Fitting an antibody to a GIY-YIG domain protein

How can antibody loops grip a surface where greasy side chains lie among charges of both signs and exposed backbone? Covering the greasy parts is useful, but any polar group buried along the way needs a partner to replace water. That is the problem posed by this target, a GIY-YIG domain-containing protein from Gammaproteobacteria. Every structure and binding outcome here comes from computation, with nothing measured.

Target sequence: MSERALSKASVPAREGRLWHLYVVETASRTLYTGITTDVARRLAEHAAGRGAKALRGKGPLTLRHSEPVGEHGEALRREAEIKRLSAARKRAWLARVQR

Starting antibody Fv: VH: EVQLQESGPSLVKPSQTLSLTCSVTGDSITNGLWSWIRKFPGNKLEYMGYILYSGSTRYHPSLKSRISITRDTSKNQYYLQLNSVTTEDTATYYCARGTILYWGQGTSVTVSS VL: DIVLTQSPATLSVTPGDSVSLSCRASQSIMTPLHWYQQKSHESPRLLIKYASQSASGIPSRFSGSGSGTDFTLSINSVETEDFGMYFCQQSASQLYTFGGGTKLEIK

HC and LC mark the antibody's heavy and light chains, numbered sequentially along each; residues without a chain label belong to the target. The starting design is the current lead until a step improves on it.

1. LC T31 in CDR-L1 grazes L63, and LC Q94 in CDR-L3 rests on L18. Do LC T31M and LC Q94I weaken the interaction? Yes, it is predicted to weaken. The methionine only brushes L43 and L63, and the isoleucine stays on L18. The antibody shifts, and HC I100 and LC K49 lose hold of Q98, a cost that the added greasy surface apparently cannot repay.

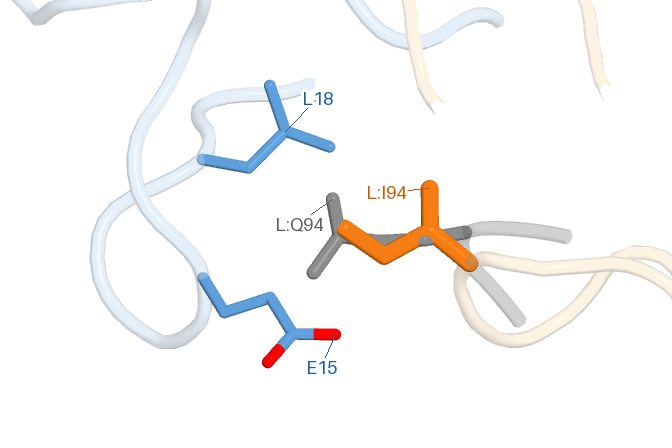
LC Q94I near E15 and L18, with the old side chain gray, the new one orange and target residues blue. Throughout, dashed lines are the polar contacts of just the one model drawn; the discussion ignores those that don't recur across predictions.

2. HC R58 in CDR-H2 forms a salt bridge with E15, and HC I100 in CDR-H3 leans on Q98. Would you expect HC R58F with HC I100P to stick better? No, predicted binding gets worse. The phenylalanine finds no lasting partner and the proline hardly reaches Q98, although HC Y102 gains contact there. Giving up a salt bridge without a local replacement may be the cost, or proline may constrain the loop.

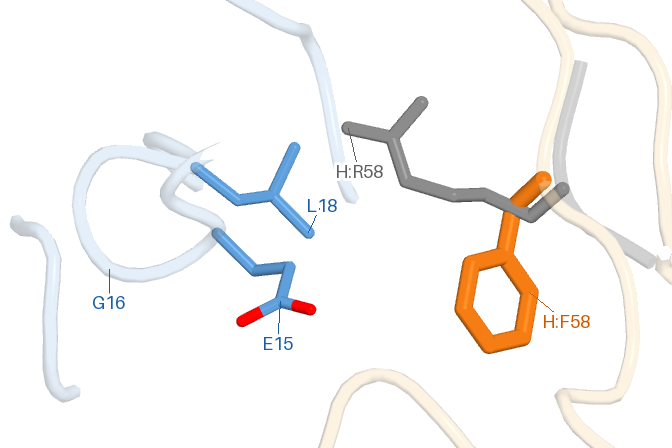
HC R58F with target residues E15, G16 and L18.

3. HC L33 in CDR-H1 lies against P68, and HC R58 still pairs with E15. How would you rate HC L33Y with HC R58I? Beneficial, the prediction says, and this becomes the current lead. The tyrosine covers E67 and P68, while the isoleucine meets A13 and L18. The antibody resettles, bringing HC Y50 onto P68, HC S56 onto A13 and HC T57 into a backbone hydrogen bond with V11. Broader packing plausibly outweighs the lost salt bridge, though neither edit can be credited alone.

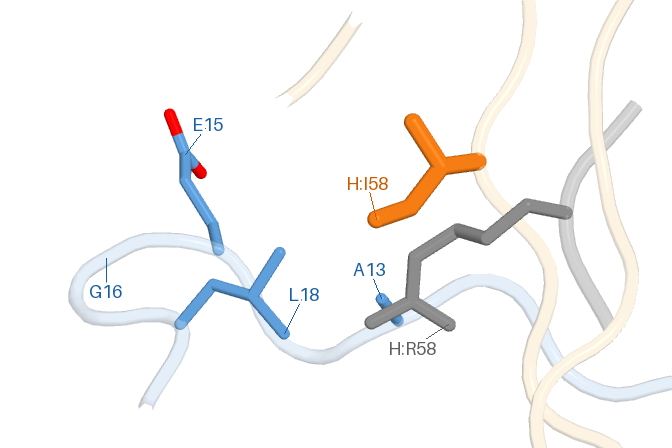
HC R58I with target residues A13, E15, G16 and L18.

4. HC Y53 in CDR-H2 sits against V69. What is the predicted effect of HC Y53R? Positive, and the edit is carried forward. The arginine forms a salt bridge with E67. That attraction seems to outweigh both the nearby positive charge of R78 and a lost hydrogen bond from HC R97 to the R99 backbone.

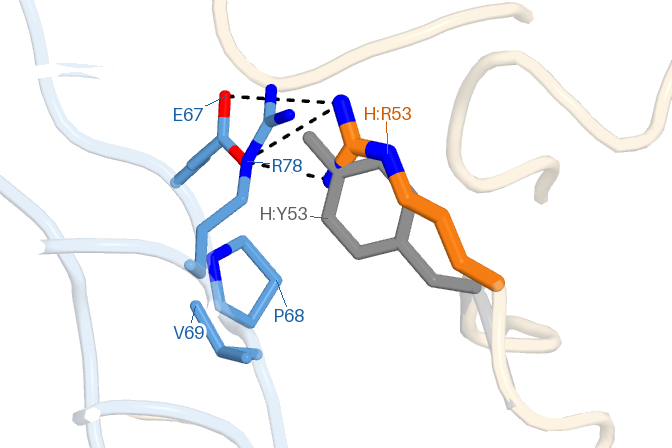
HC Y53R with target residues E67, P68, V69 and R78.

5. LC S28 in CDR-L1 just reaches A40. Does LC S28F make the antibody stickier? No, it is modelled as about equally sticky, so the current lead stays. The ring settles on A40 and A44, but LC M30 loses A44, suggesting an exchange of contacts with little net gain. A salt bridge between HC K64 and E15 also disappears.

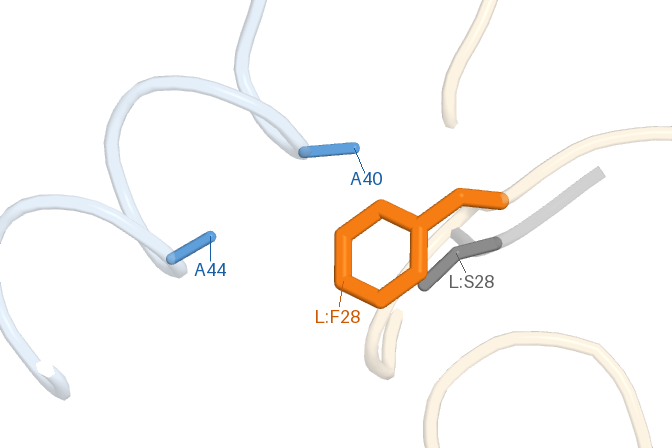
LC S28F with target residues A40 and A44.

6. HC L101 in CDR-H3 skims R99, and LC Q94 lies on L18. Do HC L101E and LC Q94I loosen the interaction? Yes, the predicted interaction weakens. The glutamate lies against V97 and Q98, and the isoleucine against E15 and L18. As the antibody moves, HC R53 trades E67 for E81, HC K64 leaves E15, and HC T99 loses its hydrogen bond to the S66 backbone. A new bond from LC S93 to E15 seems too little compensation.

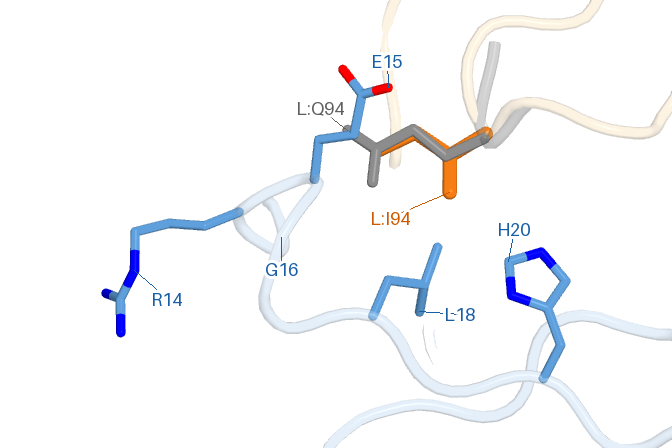
LC Q94I with target residues R14, E15, G16, L18 and H20.

7. HC Y59 in CDR-H2 brushes S10 and P12. In your view, does HC Y59W improve the grip? No, predicted binding stays roughly where it was. The antibody shifts and the HC K64 salt bridge goes, while the tryptophan merely grazes S10. The larger ring appears to find little to cover.

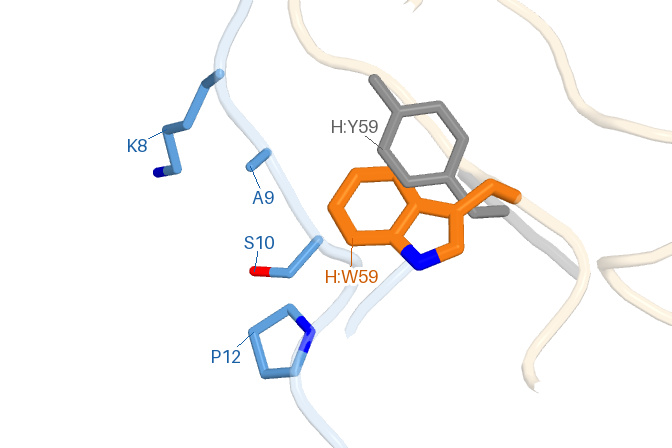
HC Y59W with target residues K8, A9, S10 and P12.

8. HC G55 in CDR-H2 lightly touches S10 and V11, and LC Q94 contacts L18. How do HC G55I and LC Q94S rate? Most likely neutral, by prediction. The isoleucine only skims A9 and S10, and the serine keeps the L18 contact, which evidently does not require a long side chain.

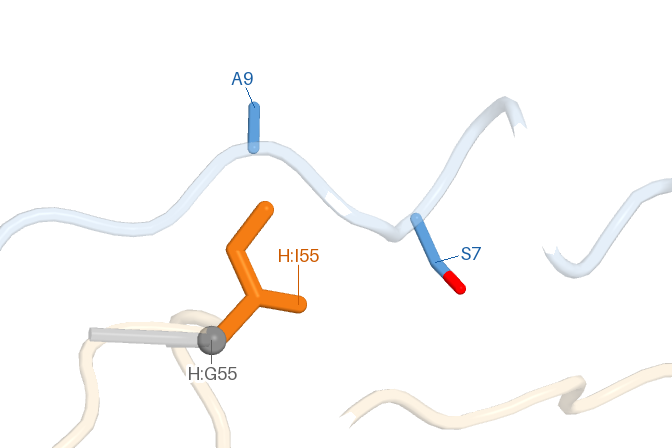
HC G55I with target residues S7 and A9.

9. HC I100 and the framework residue LC K49 both rest on Q98, the lysine also donating a hydrogen bond. What effect do HC I100K and LC K49R have? Neutral, as computed. The new lysine has no stable contact, the arginine touches Q98 without the hydrogen bond, and HC T99 loses its bond to S66. The contacts do not explain why these losses cost so little.

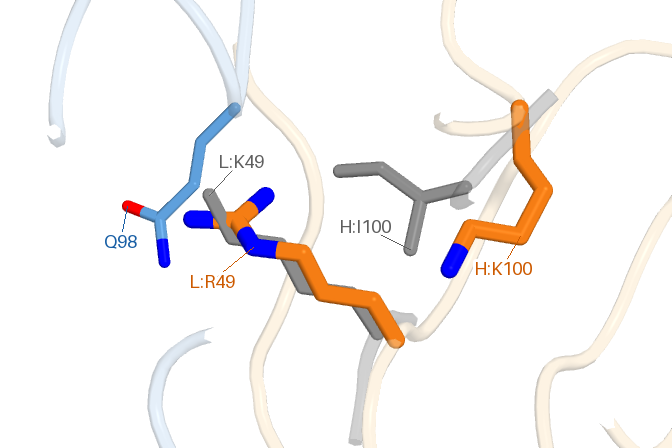
HC I100K and LC K49R with target residue Q98.

10. In CDR-H2, HC I51 grazes S10, and HC G55 grazes S10 and V11. Do HC I51N and HC G55L make a stickier binder? No, a less sticky one is predicted. The asparagine makes no lasting contact, and the leucine scarcely reaches L6 and S10. The antibody shifts and loses the HC K64 salt bridge, though HC Y33 and HC R97 gain hydrogen bonds. Since bulk at HC position 55 was tolerated in step 8, the polar replacement of HC I51 may be unsettling the loop.

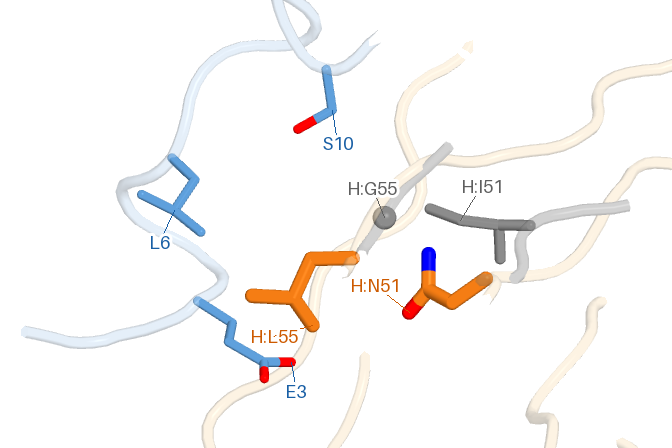
HC G55L and HC I51N with target residues E3, L6 and S10.

11. HC Y33 covers E67 and P68, and HC Y102 in CDR-H3 lies along R99. Do HC Y33R and HC Y102T weaken the interaction? Yes, the predicted loss is large. The arginine keeps only P68, the threonine hydrogen-bonds to the R99 backbone, and HC R53 swaps E67 for E81. Removing both rings probably sacrifices broad packing, though the blame cannot be divided.

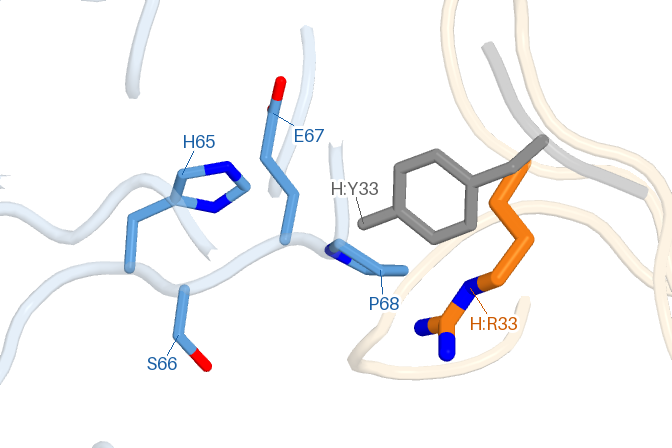
HC Y33R with target residues H65, S66, E67 and P68.

12. HC R97 in CDR-H3 now only brushes R96 and V97, while LC Q94 stays on L18. Would HC R97M with LC Q94I help the antibody stick? No, computed binding worsens. The methionine grazes R99, the isoleucine keeps L18, and the HC K64 salt bridge goes. These modest changes explain little, but every pair containing LC Q94I has fared worse, making it a suspect.

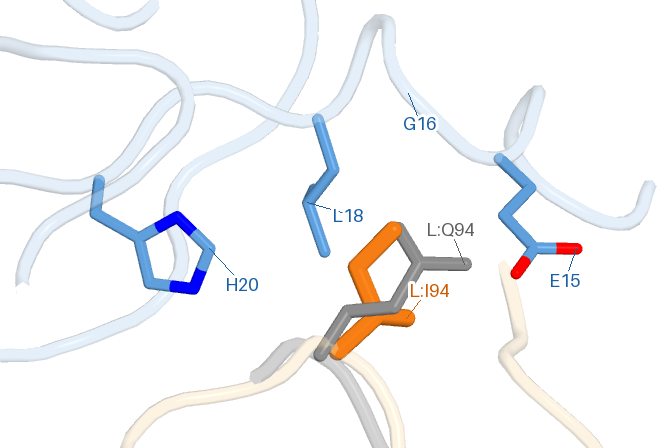
LC Q94I with target residues E15, G16, L18 and H20.

13. HC I100 sits against Q98. How would you rate HC I100L? Neutral is the prediction. Leucine, equally large and greasy, makes the same contact, so the branching seems unimportant.

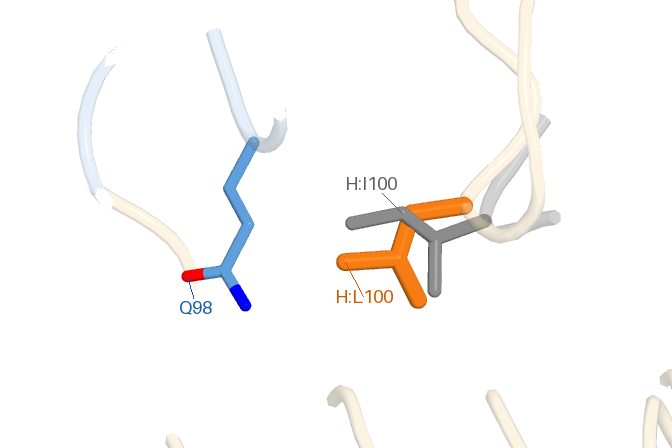
HC I100L with target residue Q98.

14. HC R53 pairs with E67 near R78, and HC Y102 rests on R99. What do HC R53F and HC Y102V do to predicted binding? Negative. The phenylalanine lies on V69, as the original tyrosine did, and the valine hardly reaches R99. HC D27 gains a salt bridge with R96, but that apparently cannot offset losing the E67 pairing and the ring on R99.

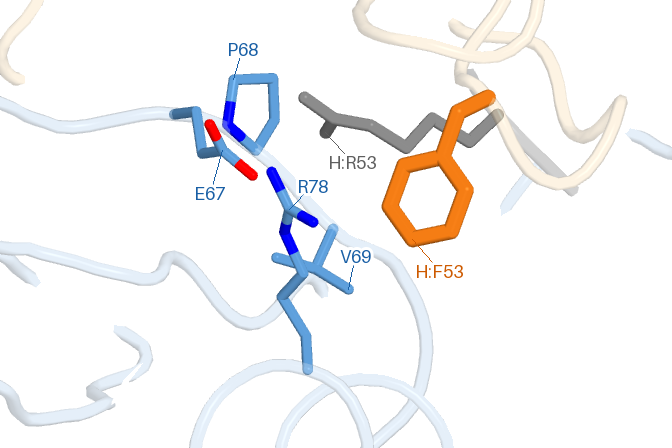
HC R53F with target residues E67, P68, V69 and R78.

15. HC T57 in CDR-H2 makes backbone-to-backbone hydrogen bonds with V11 and A13. Is the antibody stickier with HC T57N? No, about equally sticky in the model. The asparagine holds no steady contact, which suggests that pairing with this target loop contributes little.

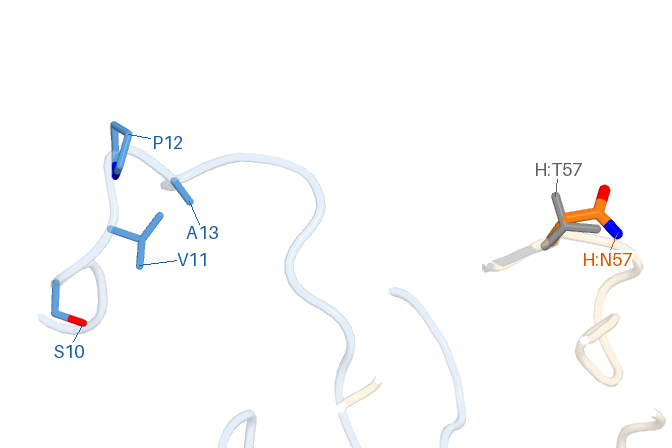
HC T57N with target residues S10, V11, P12 and A13.

16. HC T57 bonds to that same backbone, and LC I29 in CDR-L1 skims A40. Do HC T57V and LC I29L weaken the interaction? No, it is predicted to be essentially unaffected. Valine, shaped like threonine, keeps the backbone bonds and adds contact with S10; leucine still only skims A40. The HC K64 salt bridge is lost, again without apparent cost.

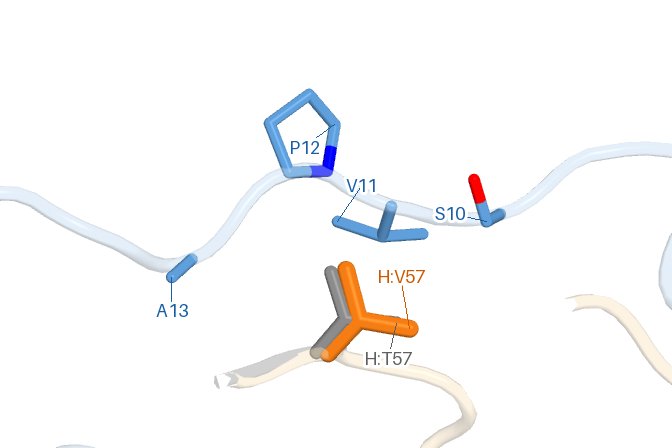
HC T57V with target residues S10, V11, P12 and A13.

17. HC N31 in CDR-H1 has no stable target contact, and HC I100 leans on Q98. Do you think HC N31F with HC I100T sticks better? Yes, predicted binding improves, and both edits enter the current lead. The phenylalanine nestles against W93, R96 and V97, while the threonine only brushes Q98. HC D27 forms a salt bridge with R96, HC R97 bonds to its backbone, and HC R53 lies against R78, while HC K64 releases E15. Covering the greasy helix face is the likeliest gain, although the ring is never tested alone.

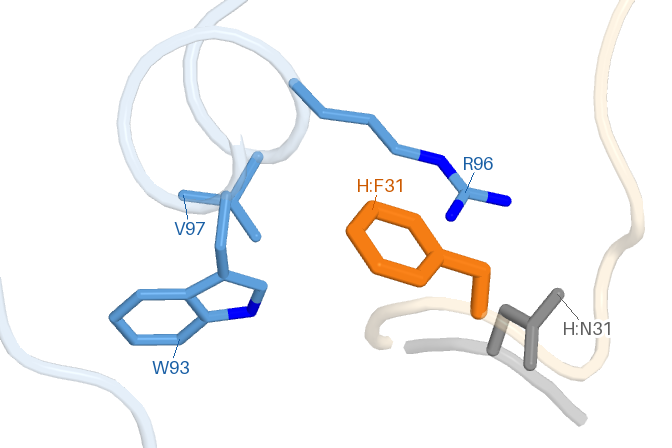
HC N31F with target residues W93, R96 and V97.

18. HC G32 in CDR-H1 makes no lasting contact, and LC Y96 in CDR-L3 grazes P68. How do HC G32I and LC Y96F rate? Neutral, most likely, in the prediction, so neither is kept. The isoleucine reaches V97 and the phenylalanine still grazes P68. HC R97 comes close to the like charge of R96, perhaps cancelling the added packing.

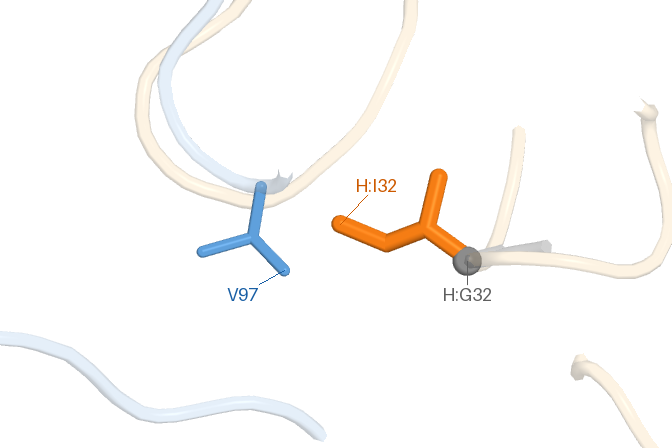
HC G32I with target residue V97.

The best design is the one from step 17, carrying HC N31F, L33Y, Y53R, R58I and I100T with an unchanged LC. It is predicted to bind far better than the start, with a confidently modelled interface.

Final antibody Fv: VH: EVQLQESGPSLVKPSQTLSLTCSVTGDSITFGYWSWIRKFPGNKLEYMGYILRSGSTIYHPSLKSRISITRDTSKNQYYLQLNSVTTEDTATYYCARGTTLYWGQGTSVTVSS VL: DIVLTQSPATLSVTPGDSVSLSCRASQSIMTPLHWYQQKSHESPRLLIKYASQSASGIPSRFSGSGSGTDFTLSINSVETEDFGMYFCQQSASQLYTFGGGTKLEIK

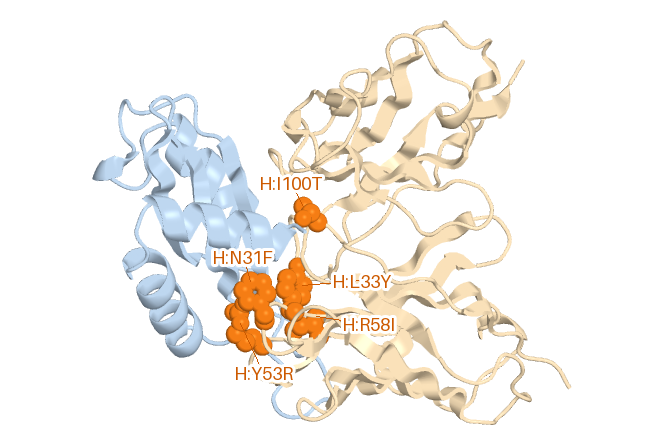
The whole final complex, with the target pale blue, the binder pale orange and side chains that differ from the start as orange spheres.

What does this target want? The predictions favor aromatic rings at HC F31 against W93, R96 and V97, at HC Y33 over E67 and P68, and at HC Y102 along R99. HC Y50 and HC L52 complete the packing on P68, and a branched, greasy HC I58 suits L18. Arginine is favored over a ring at HC position 53, although its E67 salt bridge is not a steady feature of the final model, where it lies against R78.

Polar support comes from HC D27 pairing with R96, and from HC R97 and HC T99 bonding to the R96 and S66 backbones. The LC supplies greasy M30 on the A40 helix, and LC P32, Y50 and Q53 along the strand from L63 to S66.

The predictions give little reason to add bulk beside S10, preserve the salt bridges to E15 or fine-tune HC position 100. With the caution that these edits came in pairs, they argue against isoleucine at LC position 94, asparagine at HC position 51, glutamate at HC position 101 and, most strongly, removing the rings of HC Y33 and HC Y102 together.